Reshaping an antibody interface against thioredoxin

The surface we are covering belongs to a thioredoxin from an unclassified Agarivorans. It is mostly loops, edged by helix, with hydrophobic side chains set among polar and charged ones. Our binder is an antibody Fv. Every structure and every change in binding here comes from computation, and none has been measured.

Here is the target: MSESLIVICPSCNAGNRLPQSRIGEQAKCGKCSEALFKGEPIDTDEAGFARHIGGELLVIVDFWAPWCGPCKSMAPAYEQVGKQFAHQAQFLKVNTEEQQALAQRYQIRSIPTLMCFKSGKLLGQQAGALPAQAMQQWIEQFV

And here is the starting Fv: VH: QVQLQQSGAELMKPGASVKISCKATGYSLKYSIVAWVKQRPGHGLEWIGEIFPLYGILNYNEKFKGKATFTADTSSNTAYMQLSSLTSEDSAVYYCARRIISEQGLDYWGQGTTLTVSS VL: DIQMTQTTSSLSASLGDRVTISCRASQDIFKQLNWYQQKPDGTVKLLIYYASKLQSGVPSRFSGSGSGTDYSLTISNLEQEDIATYFCQQERKLSETFGGGTKLEIK

Predicted structure:
Amino acid sequence: MSESLIVICPSCNAGNRLPQSRIGEQAKCGKCSEALFKGEPIDTDEAGFARHIGGELLVIVDFWAPWCGPCKSMAPAYEQVGKQFAHQAQFLKVNTEEQQALAQRYQIRSIPTLMCFKSGKLLGQQAGALPAQAMQQWIEQFV
Amino acid sequence: QVQLQQSGAELMKPGASVKISCKATGYSLKYSIVAWVKQRPGHGLEWIGEIFPLYGILNYNEKFKGKATFTADTSSNTAYMQLSSLTSEDSAVYYCARRIISEQGLDYWGQGTTLTVSS
Amino acid sequence: DIQMTQTTSSLSASLGDRVTISCRASQDIFKQLNWYQQKPDGTVKLLIYYASKLQSGVPSRFSGSGSGTDYSLTISNLEQEDIATYFCQQERKLSETFGGGTKLEIK
Repeated sequence: MSESLIVICPSCNAGNRLPQSRIGEQAKCGKCSEALFKGEPIDTDEAGFARHIGGELLVIVDFWAPWCGPCKSMAPAYEQVGKQFAHQAQFLKVNTEEQQALAQRYQIRSIPTLMCFKSGKLLGQQAGALPAQAMQQWIEQFV
Repeated sequence: QVQLQQSGAELMKPGASVKISCKATGYSLKYSIVAWVKQRPGHGLEWIGEIFPLYGILNYNEKFKGKATFTADTSSNTAYMQLSSLTSEDSAVYYCARRIISEQGLDYWGQGTTLTVSS
Repeated sequence: DIQMTQTTSSLSASLGDRVTISCRASQDIFKQLNWYQQKPDGTVKLLIYYASKLQSGVPSRFSGSGSGTDYSLTISNLEQEDIATYFCQQERKLSETFGGGTKLEIK
């Protein structure tokens, strides 16, 4: 099947139309030539966040801060789960120390907090650190 | 040592306003949530709302919107709650309490401020 | 709002007893449940967070358990200083809510 999706480049935020069969494979951005699927979570700012959550893939977002012990303890699980779901979702990281306007907009009152988006719509959120298996189960409800 | 020191007891008339202070020592107020809690005699604890200065977040219990207003002065490390248009139902003990957003629970509480509104 | 219910409002026990205080949430709160002690003088302290984790400086005779909607606080080997009112609190959803409290008295 040749159904296509808009995938947002993690490096330059350009939209790229890909067939469904190319999701998660070695594809390059048509604008900047960087890999579209890096196999690891993407640090982003407000502009990148807005572009990615508006794309057609499922987007998982980790709101965290460098001074947050539980956030740092969760990071390996987030990377592991990100690899598991690389063909289904993009994984973002938002450093709330640097992106305070996003933290205010989404009313982040606990970190880490995971949020799930698709086509600009918030589908769910989960406060608190999760081990990889719980994180996987949480994400599966949206795929 | 973490402490929250609240301003002293208040005796007020109906219709007045009062401002209760909560001075933090031993940590920076900017990086934590300050919650405000009401306790009437013979009643339980009621969450009024919270302020988180770092992100500029204010959350109010719907029951207290228009009644309570939270501010914080990070230079003096002090949080404030103003209660307006006082009635006898505002007579209570009011607490401030801290939550660090990377942890759970209100881990330190102020000593409480007794407000009496006499008609 | 999530309703927090402590069915027992007052409890009498003897020194050395083991007492259990219950708290029920109106919906799953995923262990985002805390316990507080309020002494007669009004002083409030956090005892237990995340349903079962003991706050630093709290005696080990205090313990918490539960999941889903049902939670409990247990005090083993009751001491005179444990005379207080005990409140549960959920922090799963805003507005945060407290149980009605359980006043513990010594016979």

Numbering runs sequentially along each chain. Binder residues carry VH or VL, and unprefixed residues are the target's. At the outset, the second VH binding loop lies against the stretch from T96 to I108, the third meets W67, C68 and I111, and both chains surround R109. Each round mutates the working design, the best so far, and is judged against it.

1. We begin with VH Y55F/I57N. The tyrosine hydrogen-bonds to T96 and rests against T96, Q100, A103 and I108, while the isoleucine touches Q107 and I108. Predicted binding is sharply reduced, and we keep the starting design. The variant cannot be placed reliably on the target. It gives up both a hydroxyl and a hydrophobic side chain, and this round cannot separate their effects.

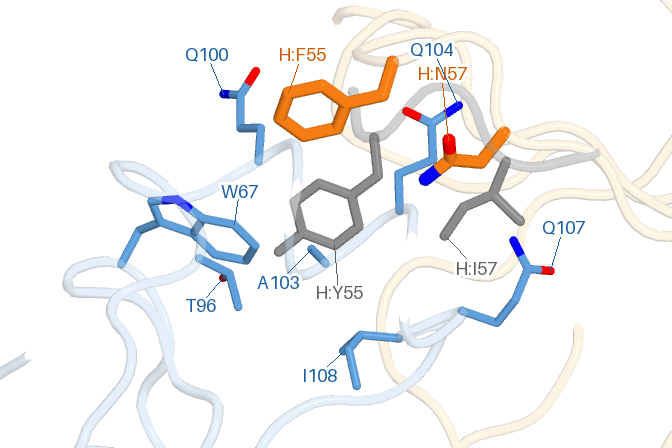
VH Y55F/I57N is overlaid on the earlier pose near T96, Q100, Q107 and I108, with old side chains gray, new ones orange and target residues blue. Dashes in these pictures mark polar contacts in a single prediction; the description keeps to bonds found in a majority of the models.

2. Next comes VL L94F, replacing a leucine that lies against R109. Predicted affinity is much lower, so the leucine stays. We get no dependable pose, but a rigid ring may be too bulky for the space beside the arginine.

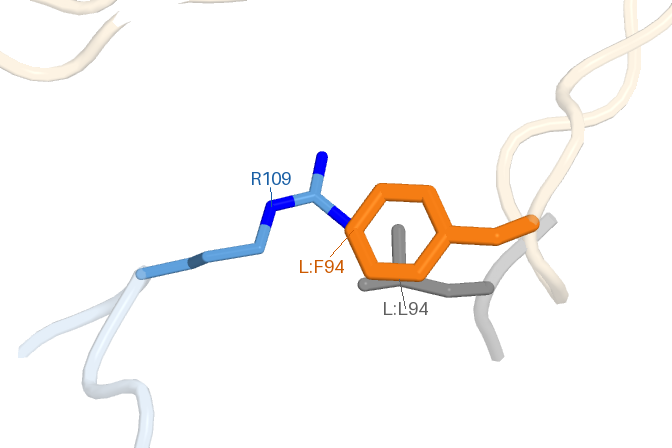
VL L94F is shown beside R109.

3. VH E50D/I101T changes two sites. The glutamate forms a salt bridge with R109; the isoleucine contacts W67, R109 and I111 and shares a backbone hydrogen bond with I111. Predicted binding is reduced, and neither mutation is kept. The new geometry is uncertain. A shorter acid might reach R109 less easily, or threonine might be too polar for its neighbors.

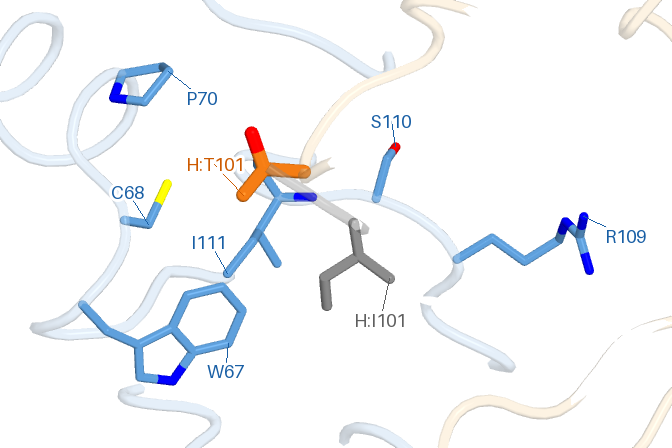
VH I101T appears with W67, R109, S110 and I111.

4. Now consider VH S102L, at a serine that touches C68. Predicted affinity is lower, and we retain serine. With no trustworthy placement, we can only suggest that leucine crowds this target loop.

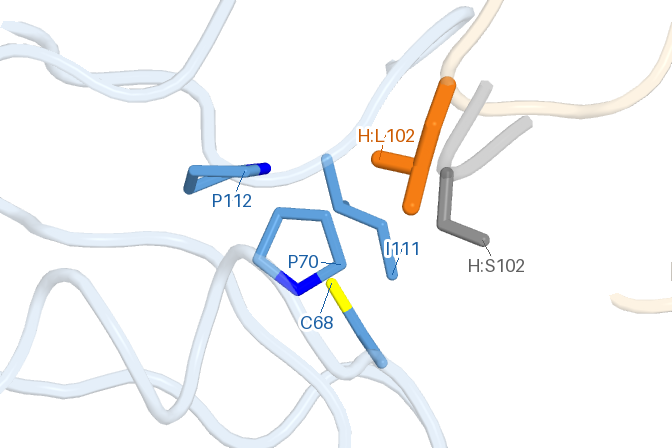
VH S102L is drawn near C68, P70, I111 and P112.

5. VL E96Q replaces the other glutamate that forms a salt bridge with R109. The result is greatly reduced predicted binding, and the glutamate remains. No convincing pose emerges. Since glutamine has nearly the same size but no charge, the lost attraction to R109 is the likely cause.

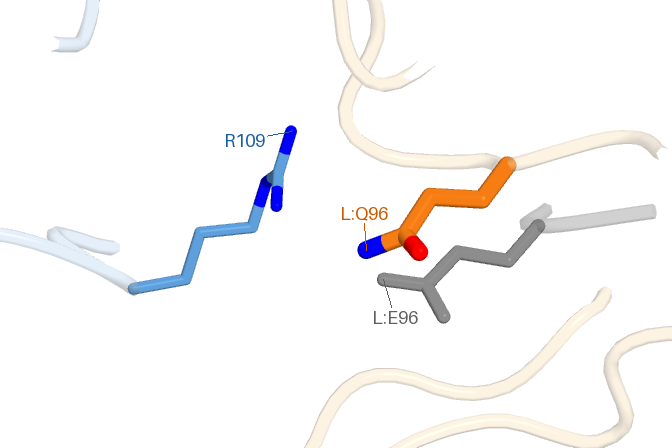
VL E96Q is shown with R109.

6. With VH G56S, we add a side chain to a glycine whose backbone hydrogen-bonds to Q104. Predicted binding is improved, and this becomes the working design. Serine makes the same backbone bond, so the contacts do not explain the gain. Perhaps it steadies the loop, being less flexible than glycine.

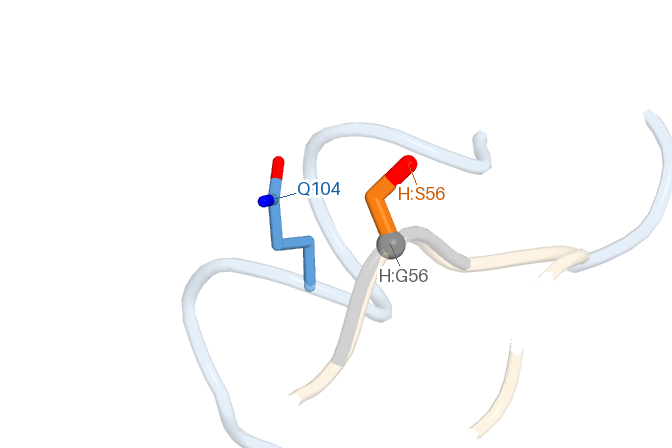
VH G56S appears beside Q104.

7. VH L54D/Y55F alters two neighbors: the leucine leaning on Q100, and the tyrosine that bonds to T96 and touches Q100, A103 and I108. Predicted affinity is far lower, so we drop the pair. The pose is unresolved. Putting a charge where leucine lay could be costly, although this comparison alone cannot assign the loss.

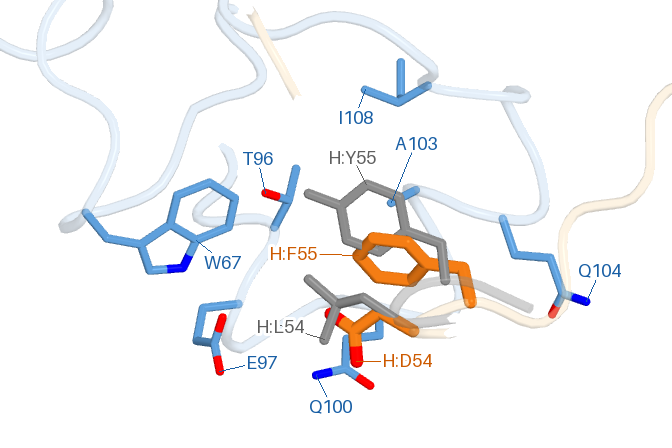
VH L54D/Y55F is overlaid on the earlier pose near T96, E97, Q100 and I108.

8. Here VH Y55F comes alone, removing the hydroxyl that bonds to T96. Predicted affinity is higher, and the mutation joins VH G56S in the working design. The ring still meets T96, Q100, A103 and I108, although VH I57 loses touch with I108. Plausibly, the hydrogen bond does not repay the cost of taking the hydroxyl out of water. Looking back, suspicion falls on VH L54D in round 7 and, less directly, on VH I57N in round 1.

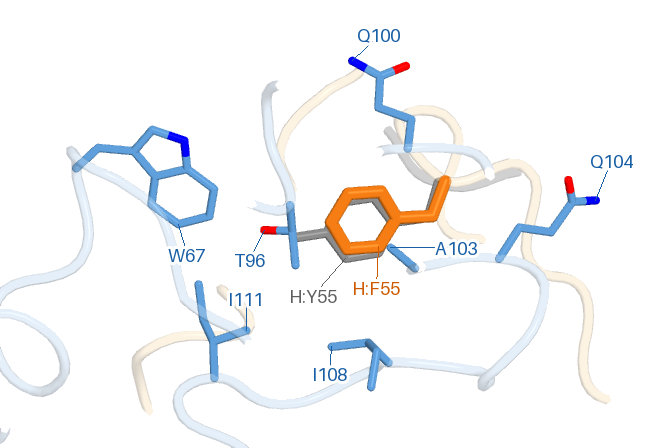
VH Y55F is shown among T96, Q100, A103 and I108.

9. In VH L54S/S102Y, the leucine against Q100 shrinks and the serine against C68 grows. Predicted binding is strongly reduced, and both mutations are discarded. We have no reliable structure to inspect. Lost hydrophobic contact at the first site would fit round 7, and crowding at the second would fit round 4.

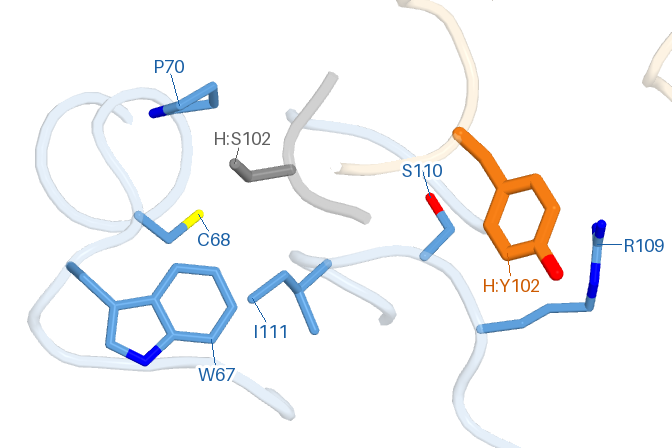
VH S102Y is overlaid on the earlier pose near W67, C68, P70 and I111.

10. VH Y31R takes us to the first VH binding loop, where tyrosine hydrogen-bonds to E97. Predicted binding is essentially unchanged, so the working design stands. Arginine forms a salt bridge with E97 and lies against W67, while VH I33 loses its contact with R109. These changes may cancel, and a salt bridge often adds little when water competes for the charges.

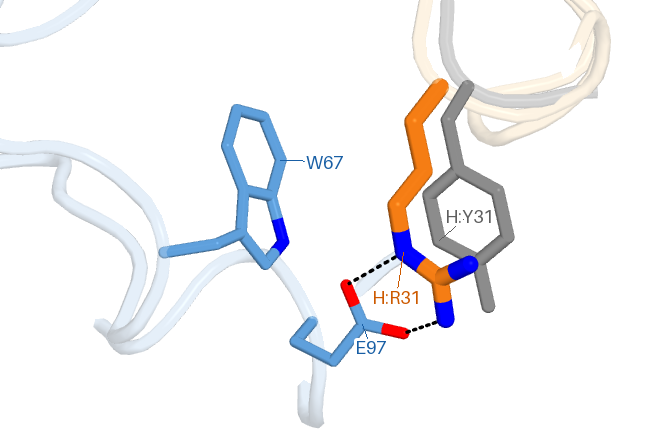
VH Y31R is drawn with W67 and E97.

11. VH Y31R/F52I again replaces the tyrosine bonded to E97, along with a phenylalanine that only grazes I108. This time predicted binding is improved, and we carry both forward. VH R31 meets W67 and E97 as before, and VH I33 again leaves R109. Now, though, VH I52 rests against R109, and VH I101 gains contact with S110. Comparison with round 10 points to VH F52I, alone or in concert with the arginine, perhaps because its branched side chain fits better along R109.

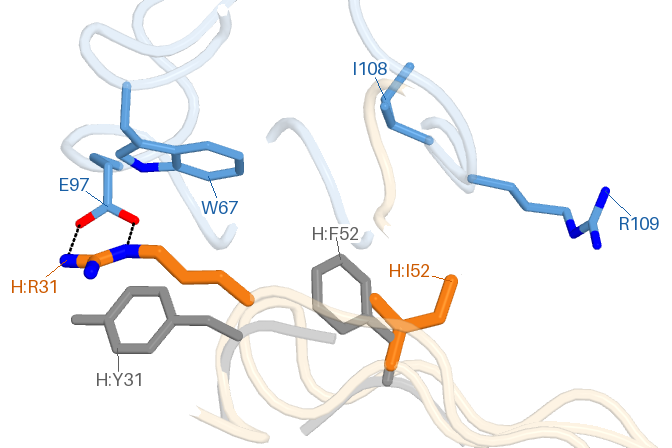
VH Y31R/F52I appears with W67, E97, I108 and R109.

12. VH R31Y/F55W swaps out the arginine that engages W67 and E97 and enlarges the ring lying on T96, Q100, A103 and I108. Predicted affinity is much lower, and we keep neither. The tyrosine touches W67 and hydrogen-bonds to E97. Tryptophan retains the old ring's partners, reaches R109 and I111, and bonds to the T96 backbone. However, VH L54 loses Q100 and VH I101 loses R109. The larger ring may displace its neighbors, though the return to tyrosine could also contribute.

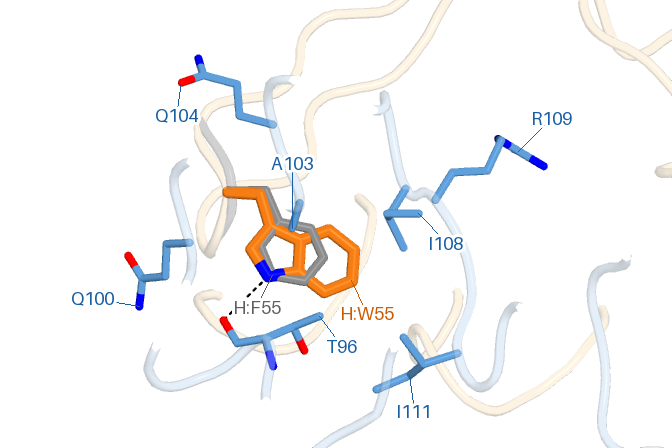
VH F55W is shown among T96, Q100, A103, I108, R109 and I111.

13. This round pairs VH N59W with VL L94I. The asparagine just brushes Q107 and R109, and the leucine sits against R109. Predicted binding is greatly reduced, leaving the working design as it is. Tryptophan settles against Q107 and isoleucine still touches R109, so the contacts offer no clear explanation. Either added bulk or altered branching might disturb the fit around R109.

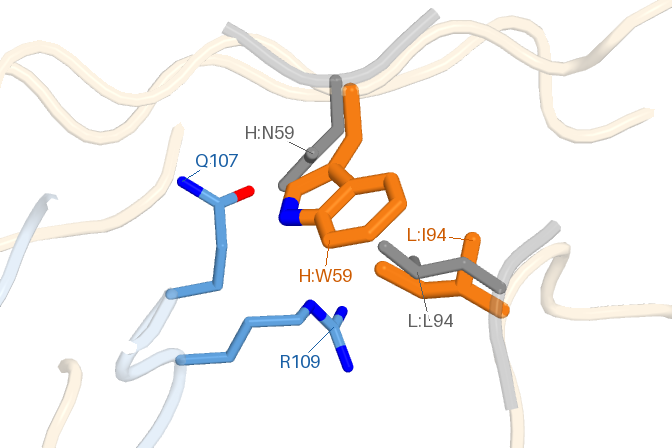
VH N59W and VL L94I are drawn beside Q107 and R109.

14. Now take VH F55I/I101A. The phenylalanine covers T96, Q100, A103 and I108; the isoleucine touches W67, R109, S110 and I111, with its backbone bonded to I111. The pair has far lower predicted affinity and is set aside. Its position on the target is uncertain. Both mutations remove hydrophobic surface, and either could leave a gap.

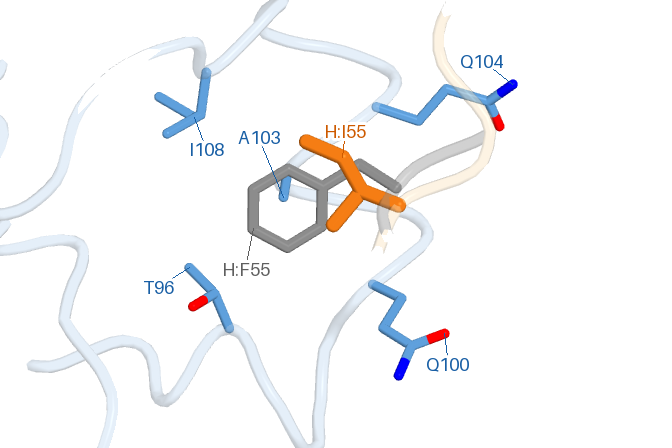
VH F55I is overlaid on the earlier pose near T96, Q100, A103 and I108.

15. VH I33V/I101L changes two isoleucines, the first scarcely reaching R109 and the second contacting W67, R109, S110 and I111. Predicted affinity is higher, and both mutations enter the working design. Valine remains marginal to R109. Leucine gives up R109 but keeps the other contacts, including the backbone bond to I111. Neither gains a partner that would explain the result; a subtly better fit at either site is possible.

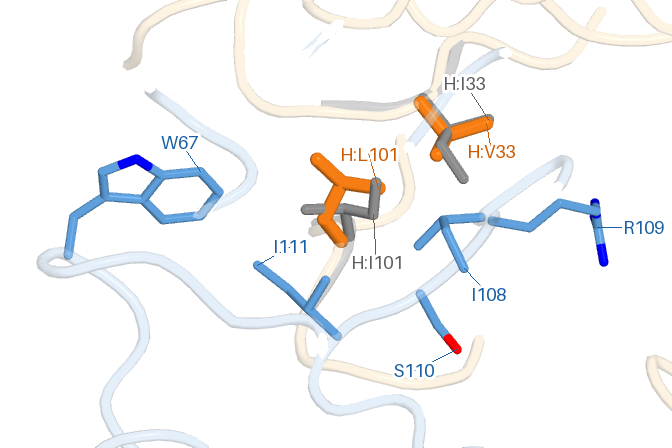
VH I33V/I101L appears with W67, I108, R109, S110 and I111.

Our best design therefore carries VH Y31R/I33V/F52I/Y55F/G56S/I101L, with VL unchanged. Its predicted binding is greatly improved over the start, and its interface is modelled with confidence.

Here is its sequence: VH: QVQLQQSGAELMKPGASVKISCKATGYSLKRSVVAWVKQRPGHGLEWIGEIIPLFSILNYNEKFKGKATFTADTSSNTAYMQLSSLTSEDSAVYYCARRILSEQGLDYWGQGTTLTVSS VL: DIQMTQTTSSLSASLGDRVTISCRASQDIFKQLNWYQQKPDGTVKLLIYYASKLQSGVPSRFSGSGSGTDYSLTISNLEQEDIATYFCQQERKLSETFGGGTKLEIK

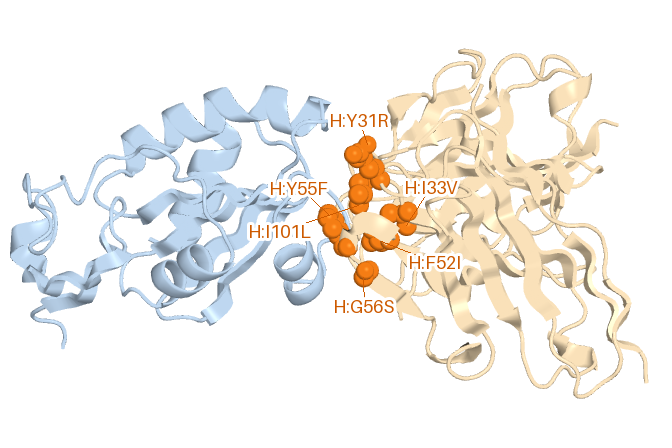
The whole final complex is shown with the target pale blue, the binder pale orange and the side chains that differ from the start as orange spheres.

So what does this target want? Around R109, the predictions favor negative charge with aliphatic support: salt bridges from VH E50 and VL E96, with VH I52 and VL L94 alongside. The evidence for charge is clearest at VL E96. Against T96, A103 and I108, they favor the plain ring of VH F55, flanked by hydrophobic VH L54 and VH I57, with VH S56 bonding through its backbone to Q104. Near W67 and I111, they favor a full-sized aliphatic residue, VH L101, with small VH S102 beside C68 and P70. VH R31 pairs with E97, although it brings no clear predicted gain alone.

The predictions argue against neutralizing VL E96, putting a ring at VL 94 or enlarging VH S102. More tentatively, because these mutations come in pairs, they disfavor polar residues at VH 54 and VH 57, a shorter acid at VH 50, tryptophan or isoleucine at VH 55, tryptophan at VH 59, isoleucine at VL 94 and small side chains at VH 101.